The binder covered a patch of helices and loops on a bacterial protein, the cellobiose-specific IIB component-like protein of the PTS system. The patch combined exposed methionines and an isoleucine with glycines, small polar residues and a few positive charges.

Target sequence: MNILLVCGAGMSTSMLVQRIEKYAKSKNINATIEAIAETRLSEVIDRFDVVLLAPQSRFNKKRLEEITKPKGIPIEIINTIDYGTMNGEKVLQLAINAFNNKSSI

Starting minibinder, 79 residues: SRLIKEMRKIVRIFQKKLNNESYEEEFKKIIEAYKKGESKEELLEKFIMLFFDDLDKNKDPKVIELFHKKIKKLVKLLN

The predicted pose of the binder on its target:
Amino acid sequence: MNILLVCGAGMSTSMLVQRIEKYAKSKNINATIEAIAETRLSEVIDRFDVVLLAPQSRFNKKRLEEITKPKGIPIEIINTIDYGTMNGEKVLQLAINAFNNKSSI
Amino acid sequence: SRLIKEMRKIVRIFQKKLNNESYEEEFKKIIEAYKKGESKEELLEKFIMLFFDDLDKNKDPKVIELFHKKIKKLVKLLN
Repeated sequence: MNILLVCGAGMSTSMLVQRIEKYAKSKNINATIEAIAETRLSEVIDRFDVVLLAPQSRFNKKRLEEITKPKGIPIEIINTIDYGTMNGEKVLQLAINAFNNKSSI
Repeated sequence: SRLIKEMRKIVRIFQKKLNNESYEEEFKKIIEAYKKGESKEELLEKFIMLFFDDLDKNKDPKVIELFHKKIKKLVKLLN
């Protein structure tokens, strides 16, 4: 499962990627996580199964859905407390839930 | 309360580290909304969001790491 983390920019996103990867390895979950700036979403989206949006970018969700929805790729907003605490487990669970709840499309 | 006391300490630390004088005033607004009936969870969410833009610009991993450690301690006070 390939997870794309979309953010405005910054060091906090890199740290969250590391926390998610650490948790996935500890549970033998096959997940690959990359972080990008939102302006690059359309360039890379086809390589990913799930998009997670940083909470400070939450107002951009509808615009980003114009890119993700035609491709059938779910996009979810990371909970602010989970992001602020770098809770890799809960963020990974959000991605897994989004991927598993993707129906026929 | 103890939660608000700890939040104020964090404001003073990061006002200095992130060089943003407006945090004290914005924190007062967040506290006012809490006193009017918002939950402790809403209080914490607004508090965390207060710092995000400056943390993203700061690029110092030690400052960012300190912030997340302080937030983890605050979350424990919600229990």

Binder helix 3 lay against the target's P55, Q56, T80, I81 and Y83, while helix 4 covered the target's M11, S12, M15 and G84 to M86. All structures and outcomes here were computed, and none was checked by experiment. Each round edited the running best, initially the starting design, and was compared with it.

## Round 1: L44K, E45S, I71H

The thing to know about L44K, E45S and I71H is that together they greatly weakened the predicted interaction. Binder L44 had rested on target I81, E45 on target T80 and I81, and I71 on target G84. The variant could not be placed reliably, so lost hydrophobic cover is only a possible cause. The edits were dropped.

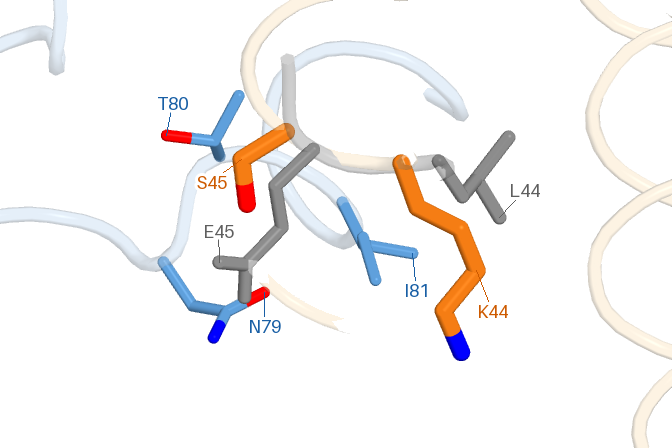
E45S and L44K beside target N79, T80 and I81, with old side chains gray, new ones orange and target residues blue. Here and below, any dashes link polar atoms that lie close in one sampled model; the text follows the consensus of the predictions, so the two can differ.

## Round 2: D56N, I71R

With D56N and I71R, the modelled association deteriorated sharply. Binder D56 had touched target G10 and hydrogen-bonded to target Q56. Removing its charge may have hurt, as may putting arginine against target G84, but no dependable pose emerged to tell. Neither edit was kept.

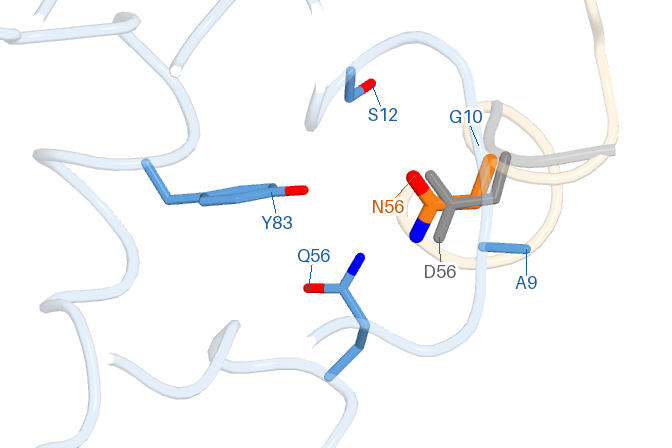
D56N near target G10, S12 and Q56, with the variant laid onto the earlier design's pose.

## Round 3: F52W, K59Y, K72W

Once F52W, K59Y and K72W were in the sequence, predicted affinity was lower. Binder W52 kept target Q56 and Y83 but lost P55 and T80, suggesting that the larger ring fitted less well. Binder Y59 settled against target M11, and W72 stayed on target T85 while removing a positive charge near target R19. These apparent gains did not rescue the set, which was discarded.

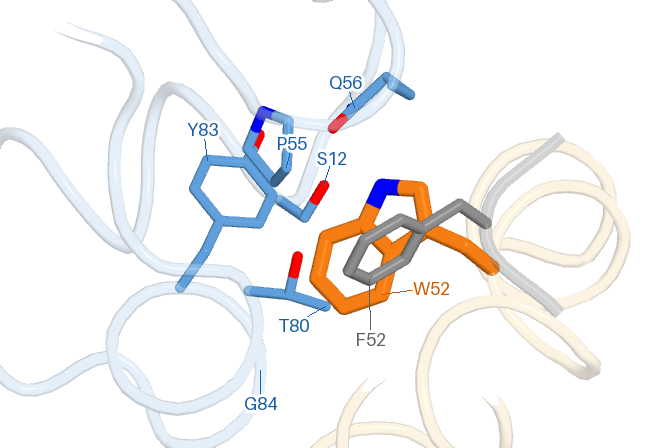
F52W among target P55, Q56, T80 and Y83.

## Round 4: E45W, D56Q

Taken as a pair, E45W and D56Q appeared to strongly disfavor binding in the prediction. Both replaced acidic binder residues with larger neutral ones, the first beside target T80 and I81, the second at the hydrogen bond to target Q56. The new pose was too uncertain to interpret, and the starting design stayed.

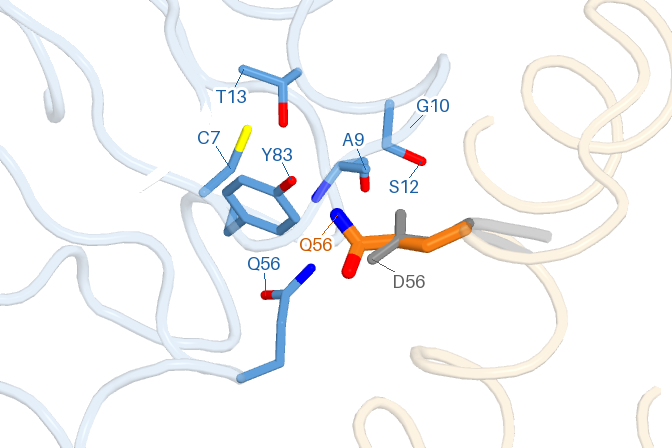
D56Q near target G10, S12 and Q56, with the variant superimposed on the earlier pose.

## Round 5: E45L, K59V, P61F

According to the structural model, E45L, K59V and P61F decreased binding. Binder E45 had lain against target T80 and I81, whereas K59 and P61 had only grazed target M11 and M15, respectively. Greasier side chains might seem suited to such neighbors, but they gave no trustworthy pose and were not retained.

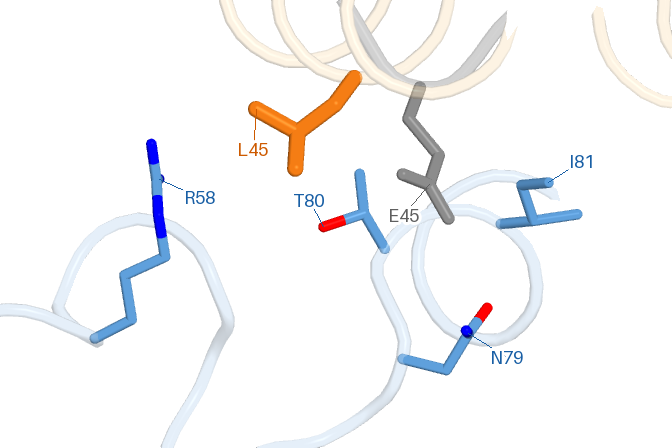
E45L beside target R58, N79, T80 and I81.

## Round 6: E41I, F52L

The thing to know about E41I and F52L is that they greatly strengthened the predicted interaction. Binder position 41 only brushed target I81, before and after. Binder L52 kept target Q56 and Y83 while giving up P55 and T80, and binder I48 now reached target G84. The smaller leucine may have let helix 3 seat better, although neither edit was tested alone. This became the running best.

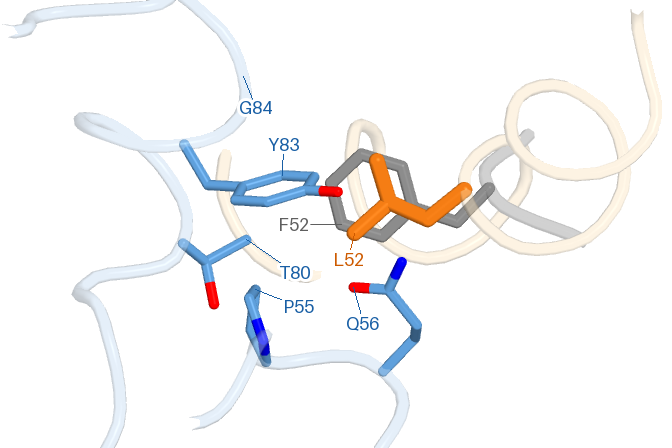
F52L among target P55, Q56, T80, Y83 and G84.

## Round 7: L52F, D53P

With L52F and D53P, the computed association deteriorated. The restored phenylalanine regained target P55, and binder D56 added a hydrogen bond to target S12, but P53 lost the aspartate's faint contact with target Q56. Proline lacks a backbone hydrogen-bond donor and may have disturbed helix 3, or the returning ring may have been responsible. Both edits were dropped.

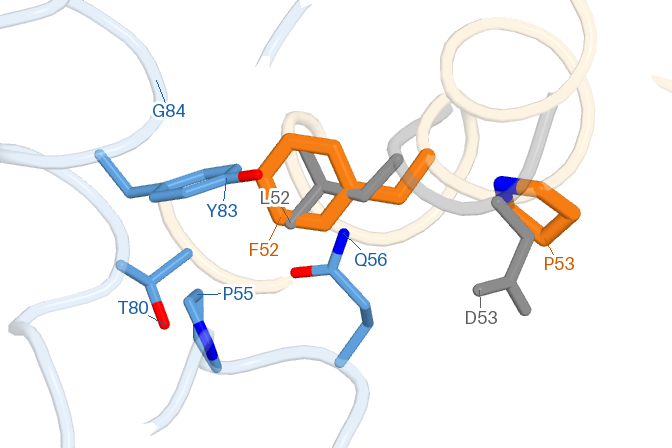
L52F and D53P near target P55, Q56 and Y83.

## Round 8: Y34F, P61K

Once Y34F and P61K were in place, predicted affinity was about the same. Binder position 34, on helix 2, had no consistent target contact in either form. Binder K61 leaned on target M11, where proline had skimmed target M15. Binder I41 also closed onto target I81, while I71 lost target T85. These shifts may have cancelled out, and the running best was unchanged.

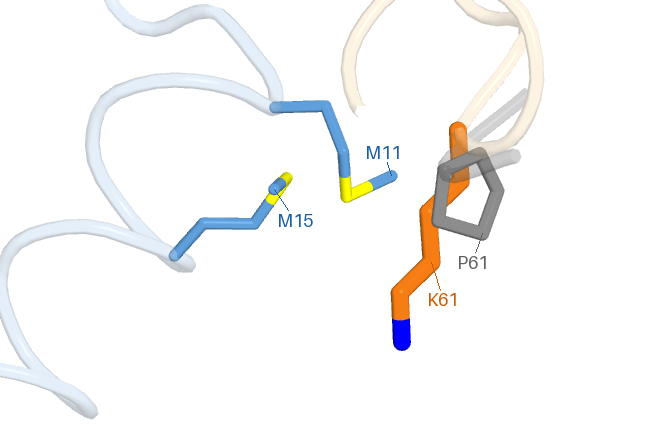
P61K beside target M11 and M15.

## Round 9: E45H, F67T

Taken together, E45H and F67T appeared to heavily disfavor modelled binding. Binder H45 still met target T80 and I81, but T67 lost the phenylalanine's light touch on target G84, and binder I48 lost that glycine too. Threonine is small and a poor helix former, so it may have undermined helix 4, though the lost charge at position 45 could also have mattered. The pair was discarded.

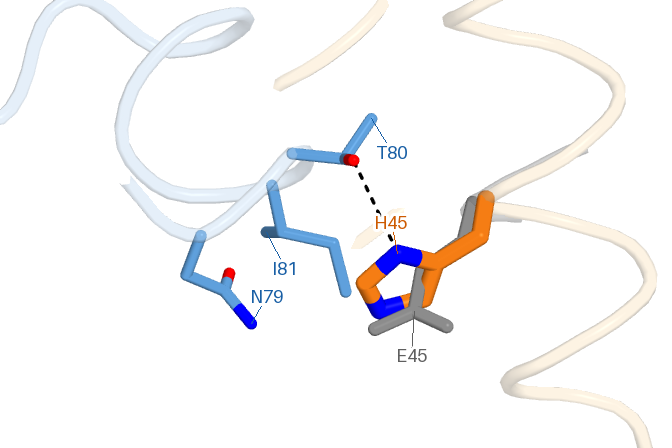
E45H beside target N79, T80 and I81.

## Round 10: E45Y, L52E, K72R

According to the model, E45Y, L52E and K72R greatly decreased binding. The interface rearranged: binder Y45 moved to target Q56, E52 hydrogen-bonded to target Y83 and the M11 backbone, and R72 bonded to the backbone of target T85 while remaining near target R19. Binder E42 gained a salt bridge to target R58, and binder I41 and L78 replaced L44 and I48 on target I81. The new polar contacts apparently could not repay the disrupted packing, and nothing was carried forward.

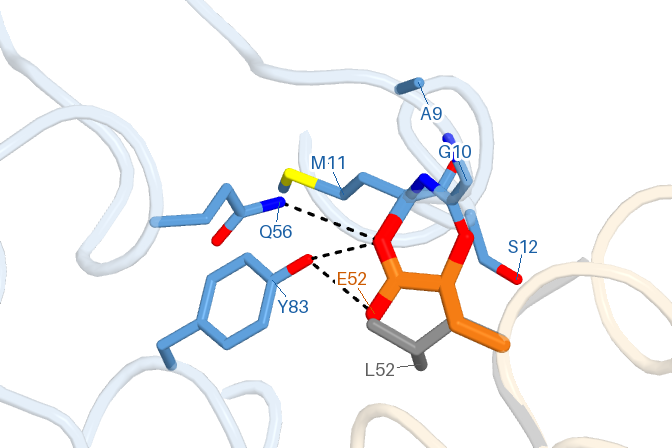
L52E near target M11, Q56 and Y83, with the old binder laid onto the new pose.

## Round 11: M49L, I71M, V75R

The thing to know about M49L, I71M and V75R is that they strengthened the computed interaction. Binder L49 held target P55, R58 and T80 but released Q56, and M71 held target G84 but released T85. Binder I64 also lost target S12. Binder R75, however, lay against target I81, which valine had scarcely reached. Arginine's long aliphatic stem and leucine's lower flexibility are both plausible contributors. All three edits entered the running best.

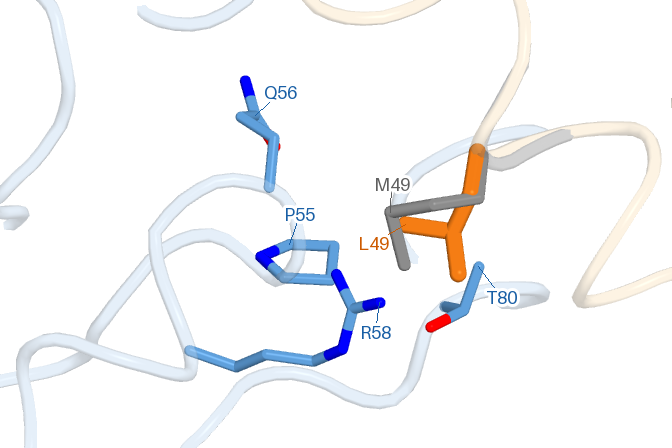
M49L among target P55, Q56, R58 and T80.

## Round 12: L49D, M71I, R75V

With L49D, M71I and R75V, the predicted association worsened. Binder D49 traded leucine's nonpolar contacts for a salt bridge to target R58, I71 recovered target T85, and V75 fell back from target I81. Because the set also undid two edits from round 11, the aspartate's own effect remained unclear. The running best stood.

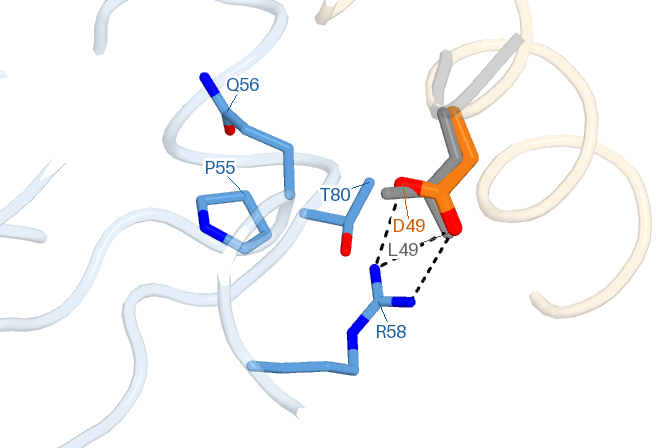
L49D among target P55, Q56, R58 and T80.

## Round 13: L52F, I64M

Once L52F and I64M were in the sequence, expected affinity was much lower. Binder F52 met target Q56 and Y83 as leucine had, but L49 lost target P55 and R58, and D56 lost its hydrogen bond to target Q56. Binder M64 exchanged target M11 for S12, leaving M11 to binder P61. The ring may have displaced its helix 3 neighbors, although the methionine could share the blame. Neither was kept.

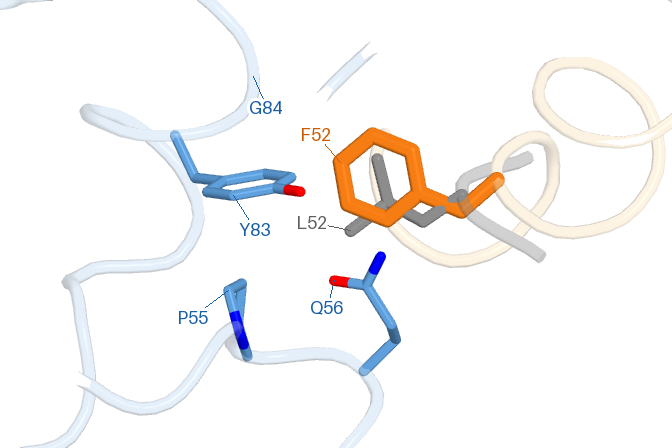
L52F beside target P55, Q56, Y83 and G84.

## Round 14: E45W, L49Q

In combination, E45W and L49Q appeared to strongly disfavor binding in the model. They put a bulky ring at the binder position facing target T80 and I81, and a polar amide where leucine had covered target P55, R58 and T80. Without a credible pose, the contacts could not explain the result. The edits were set aside.

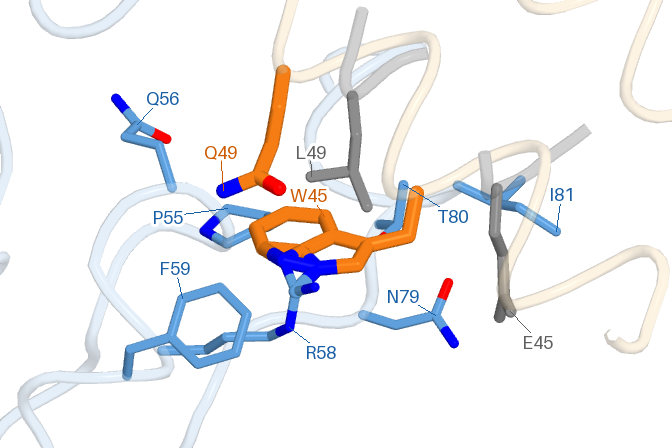
E45W and L49Q near target P55, R58, T80 and I81.

## Round 15: I41E, N58E

According to the structural model, I41E and N58E increased binding. Binder position 41, now glutamate again, still only skimmed target I81, and loop position 58 remained at the fringe of target M11. Binder I64 regained target S12. Extra negative charge may have suited a surface bearing arginines and lysine, but the edited residues' contacts offered no explanation. Both edits joined the running best.

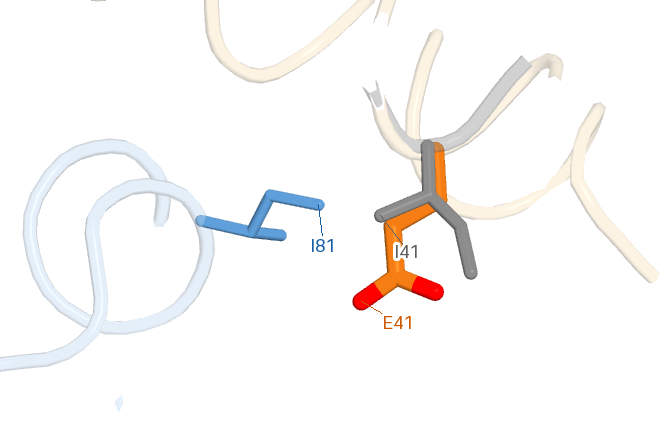
I41E beside target I81.

## Round 16: E45L, I48W, D56Y

The thing to know about E45L, I48W and D56Y is that they severely weakened the predicted interaction. Binder E45 and I48 had shared target T80 and I81, with I48 also covering target G84, and D56 had hydrogen-bonded to target Q56. Large rings may not have fitted these sites, but the variant's placement was unreliable. The set was dropped.

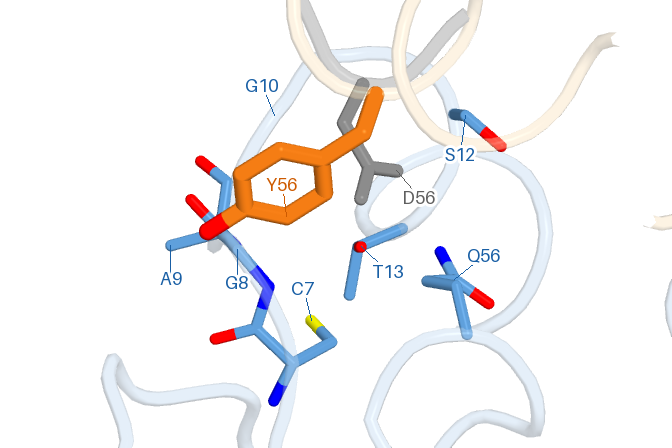
D56Y near target G10, S12 and Q56, with the variant overlaid on the earlier pose.

## The resulting design

The overall best came from round 15. It differed from the start by M49L, F52L, N58E, I71M and V75R, had a confidently modelled interface, and was predicted to bind far better.

Final sequence: SRLIKEMRKIVRIFQKKLNNESYEEEFKKIIEAYKKGESKEELLEKFILLFLDDLDKEKDPKVIELFHKKMKKLRKLLN

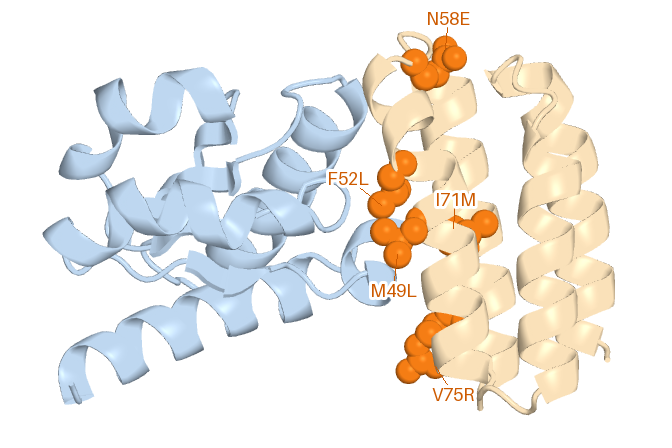
The whole final complex, with the target pale blue, the binder pale orange and side chains that differ from the start as orange spheres.

The predictions favored medium-sized aliphatic side chains along binder helix 3: L44 and I48 over target I81, L49 against target P55, R58 and T80, and L52 against target Q56 and Y83. They also favored keeping binder E45 beside target T80 and I81, and D56 as a hydrogen-bond partner for target Q56. Every variant that replaced either acid fared worse, though always in company with other edits.

On helix 4, the favored design placed I64 over target M11, S12 and M15, with H68 hydrogen-bonded to the backbone of target G84. Long side chains completed the cover, binder M71 on that glycine and R75 on target I81, while glutamates were well accepted at the binder's peripheral positions 41 and 58.

With the caution that edits always came in groups, the predictions argued against aromatic or acidic residues at binder position 52, rings at 45, 48 or 56, polar replacements at 49 or 71, and poor helix formers at 53 or 67. They gave no support to trading established hydrophobic packing for an extra salt bridge or hydrogen bond.